# Substitutions in a minibinder against an MmcQ/YjbR family protein

The binder covers a patch of aromatic and methionine side chains, flanked by charged residues, on an MmcQ/YjbR family DNA-binding protein. All structures and outcomes here are predictions from models, with no experiment behind them.

Target: MSRPAQKQRLAAFAQEAFGVLPEYLWADSPGCFVLRHPISKKWFAVFMEVSGRRLGLESGEMVSIVNVKCDPLLIGSLLMEEGFFPAYHMNKSLWISILLDEKTGDKHIASLLEMSYEAVSLKRKKRRGAQEKSGELNP

Starting binder: QEFNFKKYLESRGIDFKKLRSMTPENAKEYIRKTLGLNEEDDDEAEDLYNLFEFLEEQRREKLQ

Modelled complex:
Amino acid sequence: MSRPAQKQRLAAFAQEAFGVLPEYLWADSPGCFVLRHPISKKWFAVFMEVSGRRLGLESGEMVSIVNVKCDPLLIGSLLMEEGFFPAYHMNKSLWISILLDEKTGDKHIASLLEMSYEAVSLKRKKRRGAQEKSGELNP
Amino acid sequence: QEFNFKKYLESRGIDFKKLRSMTPENAKEYIRKTLGLNEEDDDEAEDLYNLFEFLEEQRREKLQ
């Protein structure tokens, strides 16, 4: 009776909340995938498997992380929390890494996933007056 | 199944072999120009490059 790993639970949350599915960027690394906003096409989550040494941990064992986009004003305070690290590979001014070792709770990470998803969404307040270019091409 | 990121870039006009042969600065510029990104979209070109770089790191580690 095995419980799904935290990243599988977070992927299930993203499917339920946002209607998005993992996209595996490299076929033989199923532990590494991205979540992408279906309208803006921008990535808001990057799941990686990395050595703990890459995060500054004492152990070099492989760990799972998720990178999410984060308001730069919040990054400093989040980096004070256990399990939060400067973004691995992603832009450290715009992303943060979260260790998926069960110590940071699912609800906390899910709320950060939602914030990241909203950060890459289209701007809603300007949609009422602007007509998008519809590709009405006369055949 | 092959790598979805490569197909994504290729569908947008990015030649993956060309990208691999470039310096980081040239690669980001190539991505920006090929995708029609402007200054406000500069972080997208960097995100794409950083994902490409992570992919190359993974590829090299598998070959060792």
């Amino acid at each position: 009776m095995s419980r799904p790993a935290q990243k599988q639970r977070l992927a299930a949350f993203a499917q339920e909340a946002f209607g998005v599915l993992p996209e595996y960027l490299w076929a033989d690394s199923p532990g590494c995938f991205v979540l992408r906003h279906p309208i803006s096409k921008k990535w808001f989550a990057v799941f990686m498997e990395v050595s703990g040494r890459r995060l500054g941990l004492e152990s070099g064992e492989m760990v799972s992380i998720v990178n999410v986009k984060c308001d730069p004003l919040l990054i400093g305070s989040l980096l004070m929390e256990e399990g939060f690290f400067p973004a691995y590979h992603m832009n450290k001014s715009l992303w943060i890494s979260i260790l998926l070792d069960e110590k940071t709770g699912d609800k906390h990470i899910a709320s950060l996933l939602e914030m990241s998803y909203e950060a890459v969404s289209l701007k809603r307040k300007k949609r009422r007056g602007a007509q998008e270019k519809s590709g009405e091409l006369n055949p | 199944q092959e790598f979805n990121f490569k197909k994504y870039l290729e569908s947008r006009g990015i030649d993956f072999k060309k990208l691999r042969s470039m310096t980081p600065e040239n690669a980001k510029e190539y991505i920006r120009k090929t995708l029609g990104l402007n200054e406000e979209d500069d972080d997208e070109a960097e995100d794409l490059y950083n994902l490409f770089e992570f992919l190359e790191e993974q590829r090299r580690e598998k070959l060792q």

The 64-residue binder makes contact mainly through its fourth helix and N-terminal segment. Each mutant is built from and compared with the reference, the best design so far. Residues belong to the binder unless assigned to the target.

## E to Y at position 2, L to W at 51, E to W at 61, K to H at 62

E2 grazes target A27, and L51 rests against target W43, V46 and M90. E61 and K62 form salt bridges with target R54 and D28, respectively. The modelled interaction gets much weaker, and no reliable pose emerges. Tryptophan may be too bulky for position 51, though losing the charge pairs could also matter.

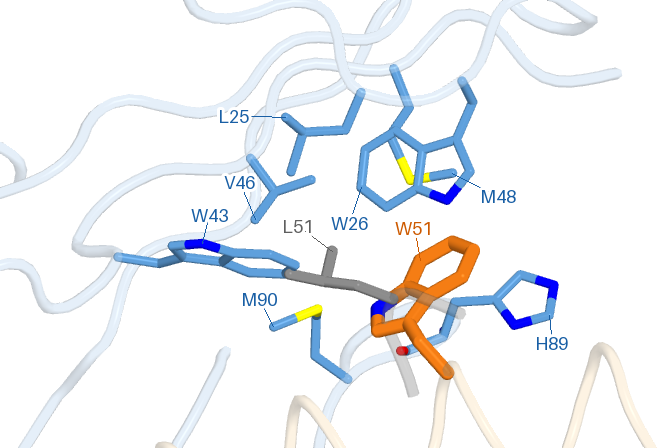
L to W at position 51 near target W43, V46 and M90, with the old side chain gray, the new one orange and target residues blue. The close-ups each come from a single predicted structure, whose polar contacts are dashed; some don't hold up in repeat predictions, and the text doesn't count them.

## E to D at position 46, L to Y at 48

E46 lightly contacts target N91, while L48 lies against target W43. The pair is expected to help and enters the reference. Both new residues keep the same partners, and D47 gains contact with target W43, although E44 loses its salt bridge to target K42. An aromatic ring may suit the tryptophan better than leucine does.

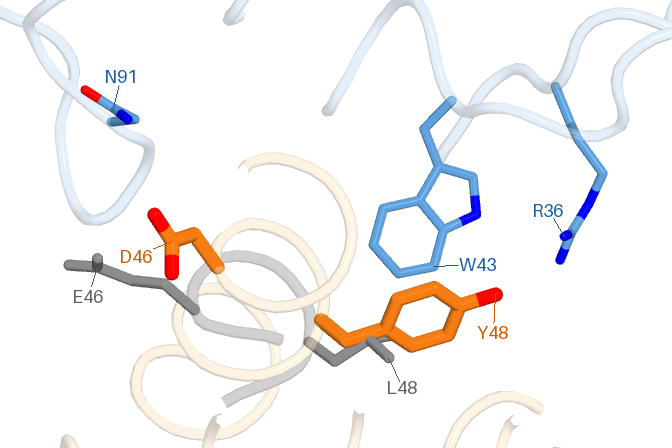
L to Y at position 48 and E to D at 46, with target R36, W43 and N91.

## F to K at position 3, E to F at 44, E to L at 53, Q to I at 58

F3 brushes target L25 and W26, and E53 brushes target H89. E44 lies against target K42, and Q58 against target W26. The modelled interaction gets stronger, making this mutant the reference. In a shifted pose, F44 covers target K41, K42 and W43, and I58 spans target W26, D28 and S29. K3 and L53 remain marginal, so broader nonpolar packing at 44 and 58 is the likelier explanation.

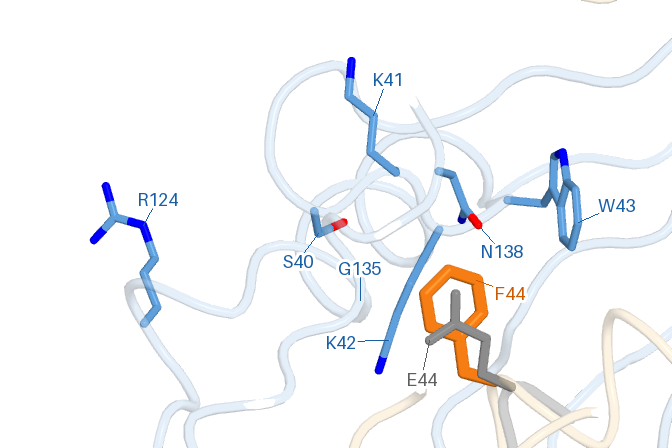
E to F at position 44 beside target K41, K42 and W43.

## Q to M at position 1, K to R at 3, L to I at 37, D to T at 43

Q1 and L37 have no lasting contacts, K3 skims target Y24 and L25, and D43 forms salt bridges with target K42 and K69. These substitutions are expected to hurt badly, leaving the placement uncertain. Removing the negative charge beside the lysines is the most plausible cause.

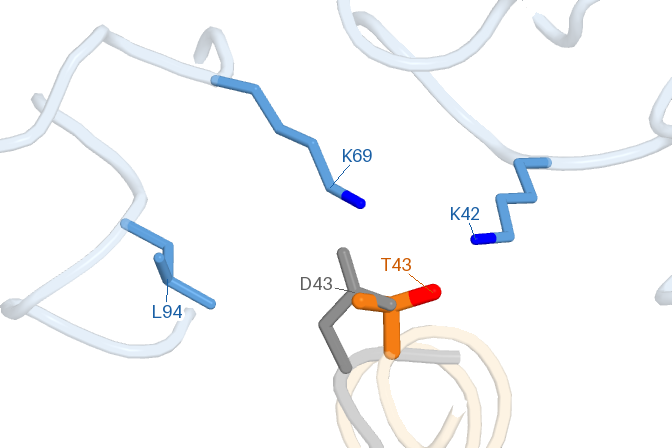
D to T at position 43, overlaid on the reference pose near target K42 and K69.

## E to G at position 57, E to K at 61

Both glutamates pair with target R54, and E57 also hydrogen-bonds to target Y88 and H89. The modelled interaction becomes far weaker, with no dependable pose. Glycine offers no side-chain bonds and tends to loosen helices, while lysine probably repels the arginine.

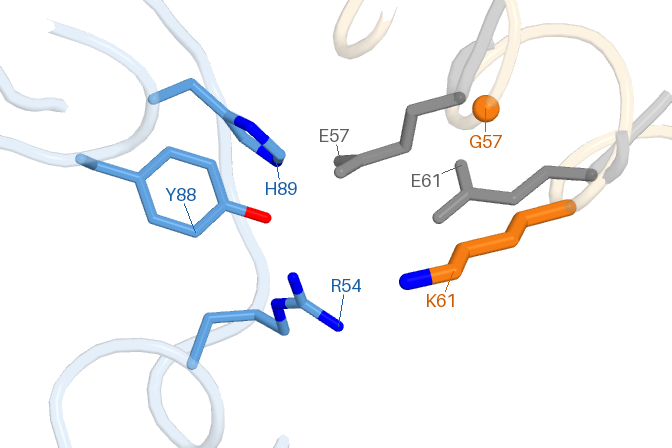
E to G at position 57 and E to K at 61, with target R54, Y88 and H89.

## Q to E at position 1, K to E at 3, F to N at 5, R to Y at 12

F5 makes a backbone hydrogen bond with target L25 and packs against target L25 and W43. K3 is peripheral, and Q1 and R12 have no steady partner. The mutant is expected to hurt considerably. None of the new residues holds a contact, the pose moves, and N50 loses its bond to target H89. Polar asparagine probably cannot anchor the N-terminal segment on leucine.

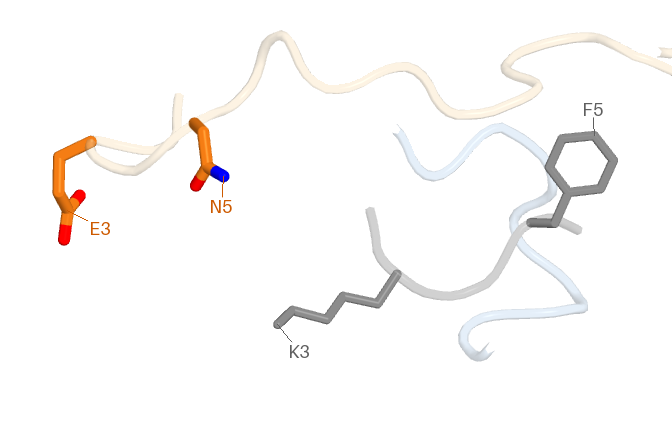
F to N at position 5 and K to E at 3, with the old binder overlaid on the new pose and no target residue close enough to draw.

## D to Q at position 41, D to L at 47, L to I at 51, F to R at 54

D41 pairs with target K42, while D47 pairs with target K69 and hydrogen-bonds to target W95. L51 and F54 cover the nonpolar patch around target W26, M48 and M90. The modelled interaction weakens sharply and no pose is well supported. Losing the acids and placing a charge on a nonpolar surface could each account for this.

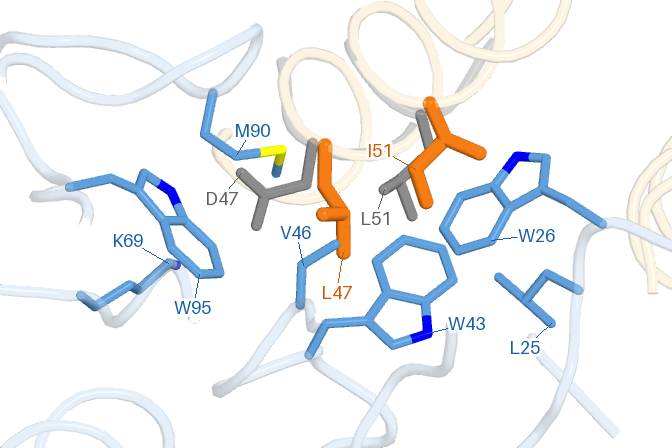
D to L at position 47 and L to I at 51, overlaid on the reference pose near target W43, K69, M90 and W95.

## N to D at position 4, F to L at 5, N to S at 50, L to Q at 63

N4 grazes target L25 and A27, F5 lies against target L25 and W43, and N50 bonds to the backbone of target H89. L63 has no steady partner. This combination is expected to help and is carried forward. L5 keeps hold of target L25, and S50 preserves the backbone bond. D4 adds a hydrogen bond to the backbone of target A27, which may offset D47 losing touch with target M90 and W95.

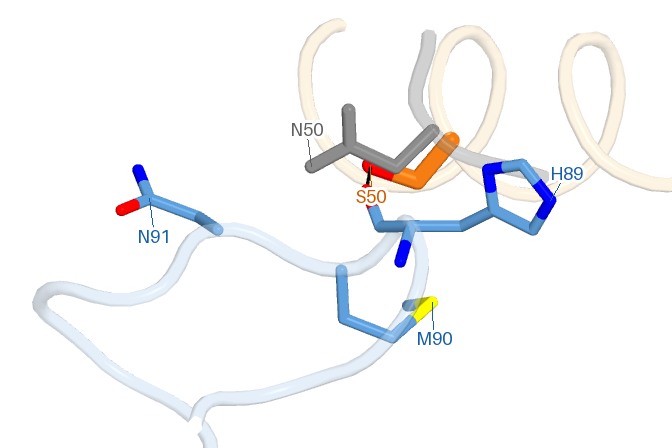
N to S at position 50 beside target H89, M90 and N91.

## E to M at position 2, K to H at 3, D to E at 4, K to E at 62

E2 holds no contact, K3 skims target E23 to L25, D4 bonds to target A27, and K62 touches target D28. A much weaker modelled interaction follows, without a trustworthy pose. E62 may repel the aspartate, and the longer E4 may miss its backbone partner.

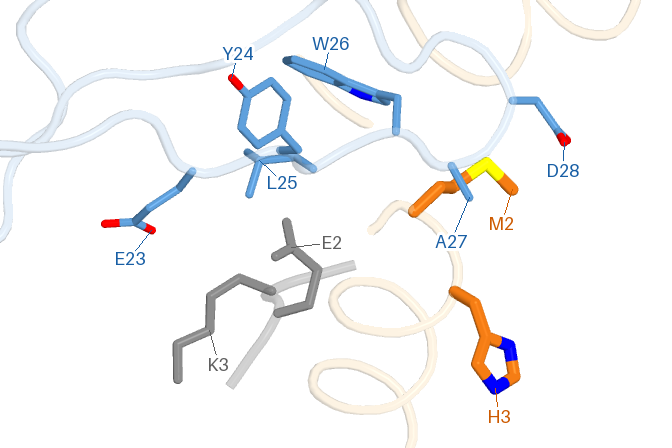
K to H at position 3 and E to M at 2, overlaid on the reference pose along target E23 to D28.

## D to N at position 42, L to W at 51, E to I at 57, I to Q at 58

D42 has no regular partner. L51 sits among target W26, W43, V46 and M90, E57 bonds to target R54, Y88 and H89, and I58 covers target W26, D28 and S29. The set is expected to hurt greatly, and the binder finds no clear placement. Crowding by tryptophan is again plausible, but I57 also gives up polar bonds.

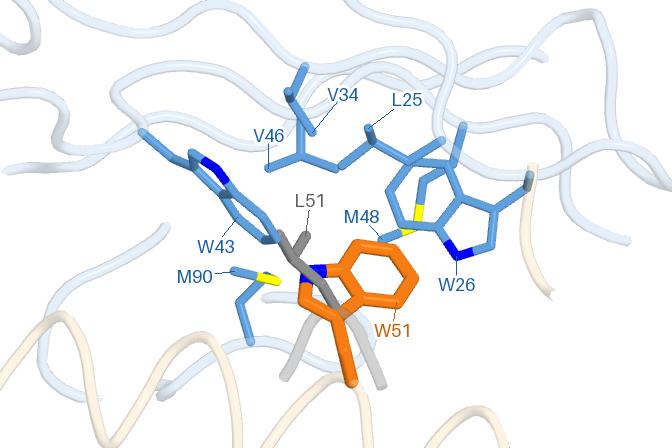
L to W at position 51 among target W26, W43, V46 and M90.

## K to T at position 6, E to G at 57, I to V at 58, E to K at 61

K6 brushes target L25, I58 meets target W26, D28 and S29, and both glutamates pair with target R54. The modelled interaction gets far weaker and the pose is unresolved. The substitutions at 57 and 61 had this effect by themselves earlier, so little can be learned about T6 or V58.

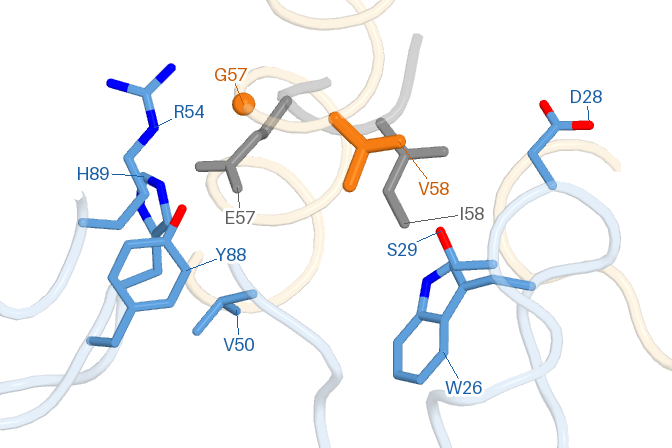
E to G at position 57 and I to V at 58, with target W26, R54, Y88 and H89.

## I to V at position 14, K to I at 28, D to R at 42, L to A at 55

Only L55 has a steady contact, with target W26. The modelled interaction strengthens, and the mutant becomes the reference. A55 only grazes the tryptophan, while D47 recovers its contacts with target M90 and W95. A smaller side chain may let the helix settle, but the contacts do not establish the cause.

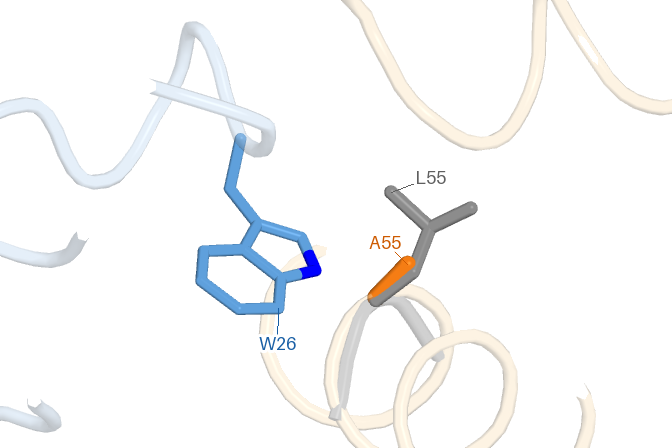
L to A at position 55 next to target W26.

## D to L at position 43, A to L at 55

D43 bridges target K42 and K69, and A55 sits at the edge of target W26. The pair is expected to hurt severely, with no credible pose. Earlier references accommodated L55, which points to the lost charge at 43, as with threonine there.

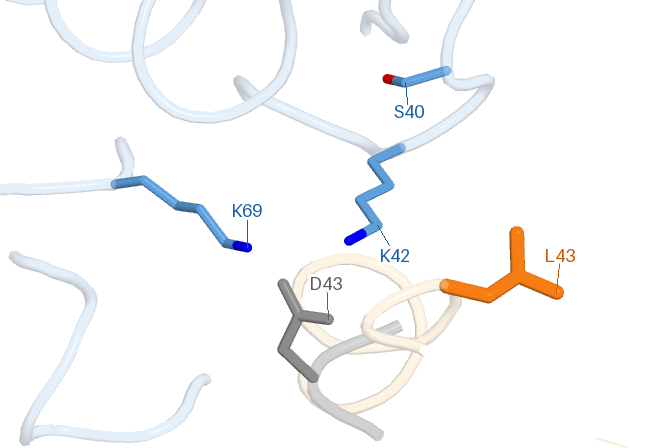
D to L at position 43, overlaid on the reference pose near target S40, K42 and K69.

## K to V at position 3, F to V at 54, E to F at 57, K to H at 62

K3 is peripheral, while F54 contacts target W26, C32, M48, V50 and H89. E57 bonds to target Y88 and H89, and K62 pairs with target D28. The modelled interaction gets much weaker. V3 meets target L25 and H62 bonds to the backbone of target D28, but V54 reaches only target W26 and M48, and F57 trades hydrogen bonds for packing. An underfilled site at 54 and the lost polar bonds probably both contribute.

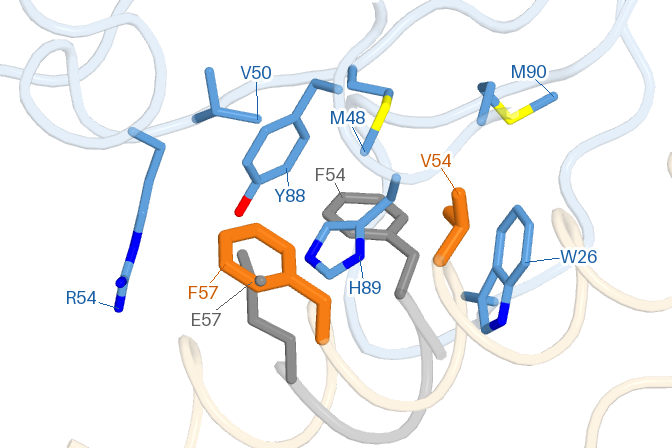
F to V at position 54 and E to F at 57, with target W26, M48, Y88 and H89.

## D to W at position 41, D to Y at 47, Y to D at 48, L to V at 51

D41 and D47 pair with target K42 and K69, respectively, and Y48 and L51 both rest on target W43. These substitutions are expected to hurt heavily, and no reliable pose remains. Aromatic rings cannot replace the salt bridges, and the smaller residues probably leave the tryptophan poorly covered.

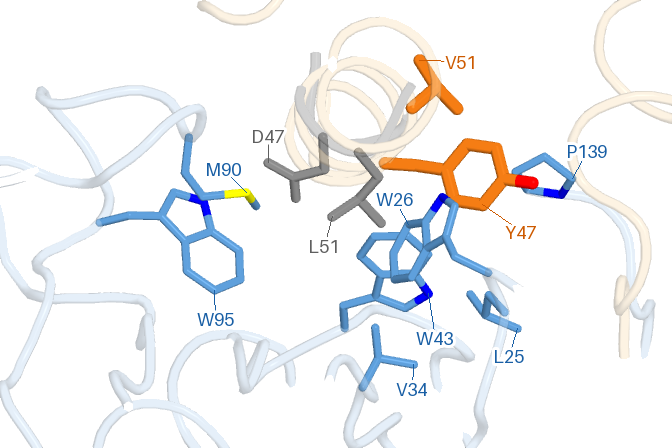
D to Y at position 47 and L to V at 51, with target W26, W43, M90 and W95.

## L to I at position 5, F to V at 44, Y to R at 48, S to E at 50

L5 holds target L25, F44 and Y48 lie against target W43, and S50 bonds to target H89. The modelled interaction is far weaker, leaving the placement in doubt. Removing both rings from the tryptophan is one likely cause, and glutamate may fit poorly against the target backbone.

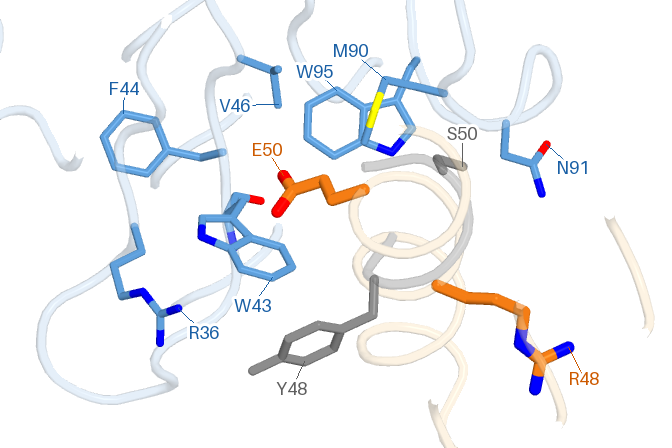
S to E at position 50 and Y to R at 48, overlaid on the reference pose near target R36, W43, M90 and N91.

## E to R at position 40, F to Y at 44, D to S at 47, E to Q at 57

E40 pairs with target R127, and F44 covers target K41 to W43. D47 bonds to target K69 and W95, and E57 to target Y88 and H89. The mutant is expected to hurt. Q57 keeps its hydrogen bonds, and Y44 adds bonds to target R36 and the K41 backbone. However, R40 only brushes target K42 and S47 retains only target W43, so the lost salt bridges probably outweigh the gains.

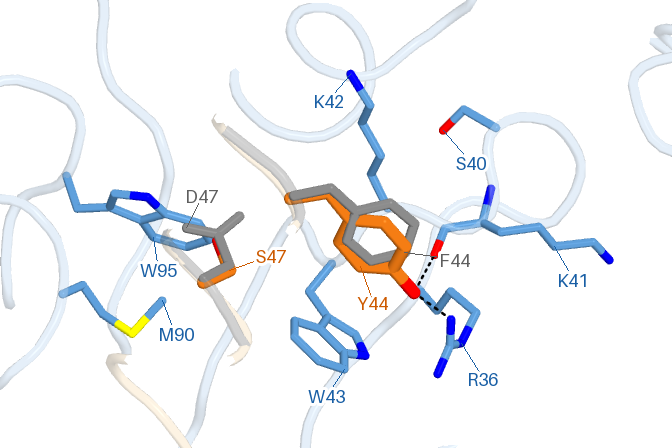
F to Y at position 44 and D to S at 47, with target R36, K41, W43 and W95.

## A to F at position 55, E to F at 57, I to F at 58, K to R at 62

A55 and I58 border target W26, E57 bonds to target Y88 and H89, and K62 pairs with target D28. The modelled interaction weakens markedly, and no pose can be trusted. So many neighbouring rings may crowd the helix off the surface, and F57 cannot make the glutamate's bonds.

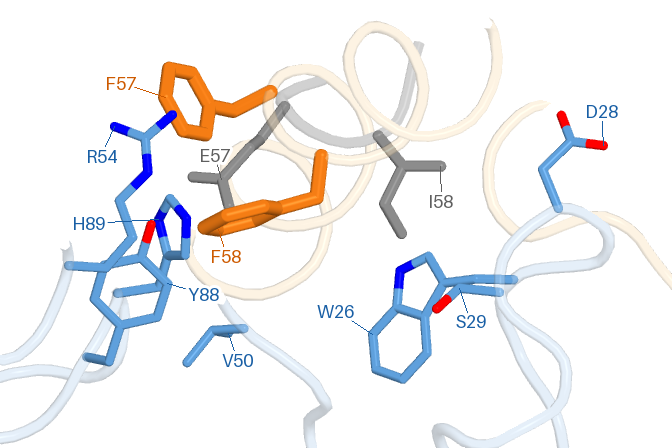
E to F at position 57 and I to F at 58, overlaid on the reference pose near target W26, D28, Y88 and H89.

## The best design and what the target favors

The best design is the mutant that introduced V14, I28, R42 and A55. It retains the earlier accepted substitutions, which give K3, D4, L5, F44, D46, Y48, S50, L53, I58 and Q63. Its modelled interaction is far stronger than that of the starting binder, and its interface is predicted with confidence.

Final binder: QEKDLKKYLESRGVDFKKLRSMTPENAIEYIRKTLGLNEEDRDFADDYYSLFLFAEEIRREKQQ

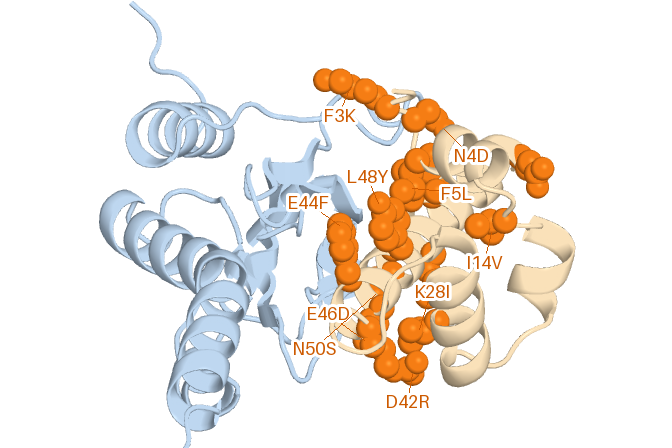
The final complex, with the target pale blue, the binder pale orange and side chains that differ from the start as orange spheres.

Because substitutions came in groups, preferences at single positions are inferences. The predictions favor a closely fitted nonpolar centre, with L51 and F54 on the patch around target W26, M48 and M90. Aromatic residues at 44 and 48 cover target W43, I58 lies against target W26, and leucine or phenylalanine at 5 holds target L25.

Around this centre, the predictions favor acids at 40, 41, 43, 47 and 61, facing target R127, K42, K69 and R54, and a lysine at 62 facing target D28. Positions 50 and 57 suit polar side chains that hydrogen-bond to target H89, and alanine suffices at 55. The models argue against neutralizing or reversing the paired charges, putting tryptophan at 51, replacing the ring at 54, making position 5 polar, or crowding 55 to 58 with aromatic residues.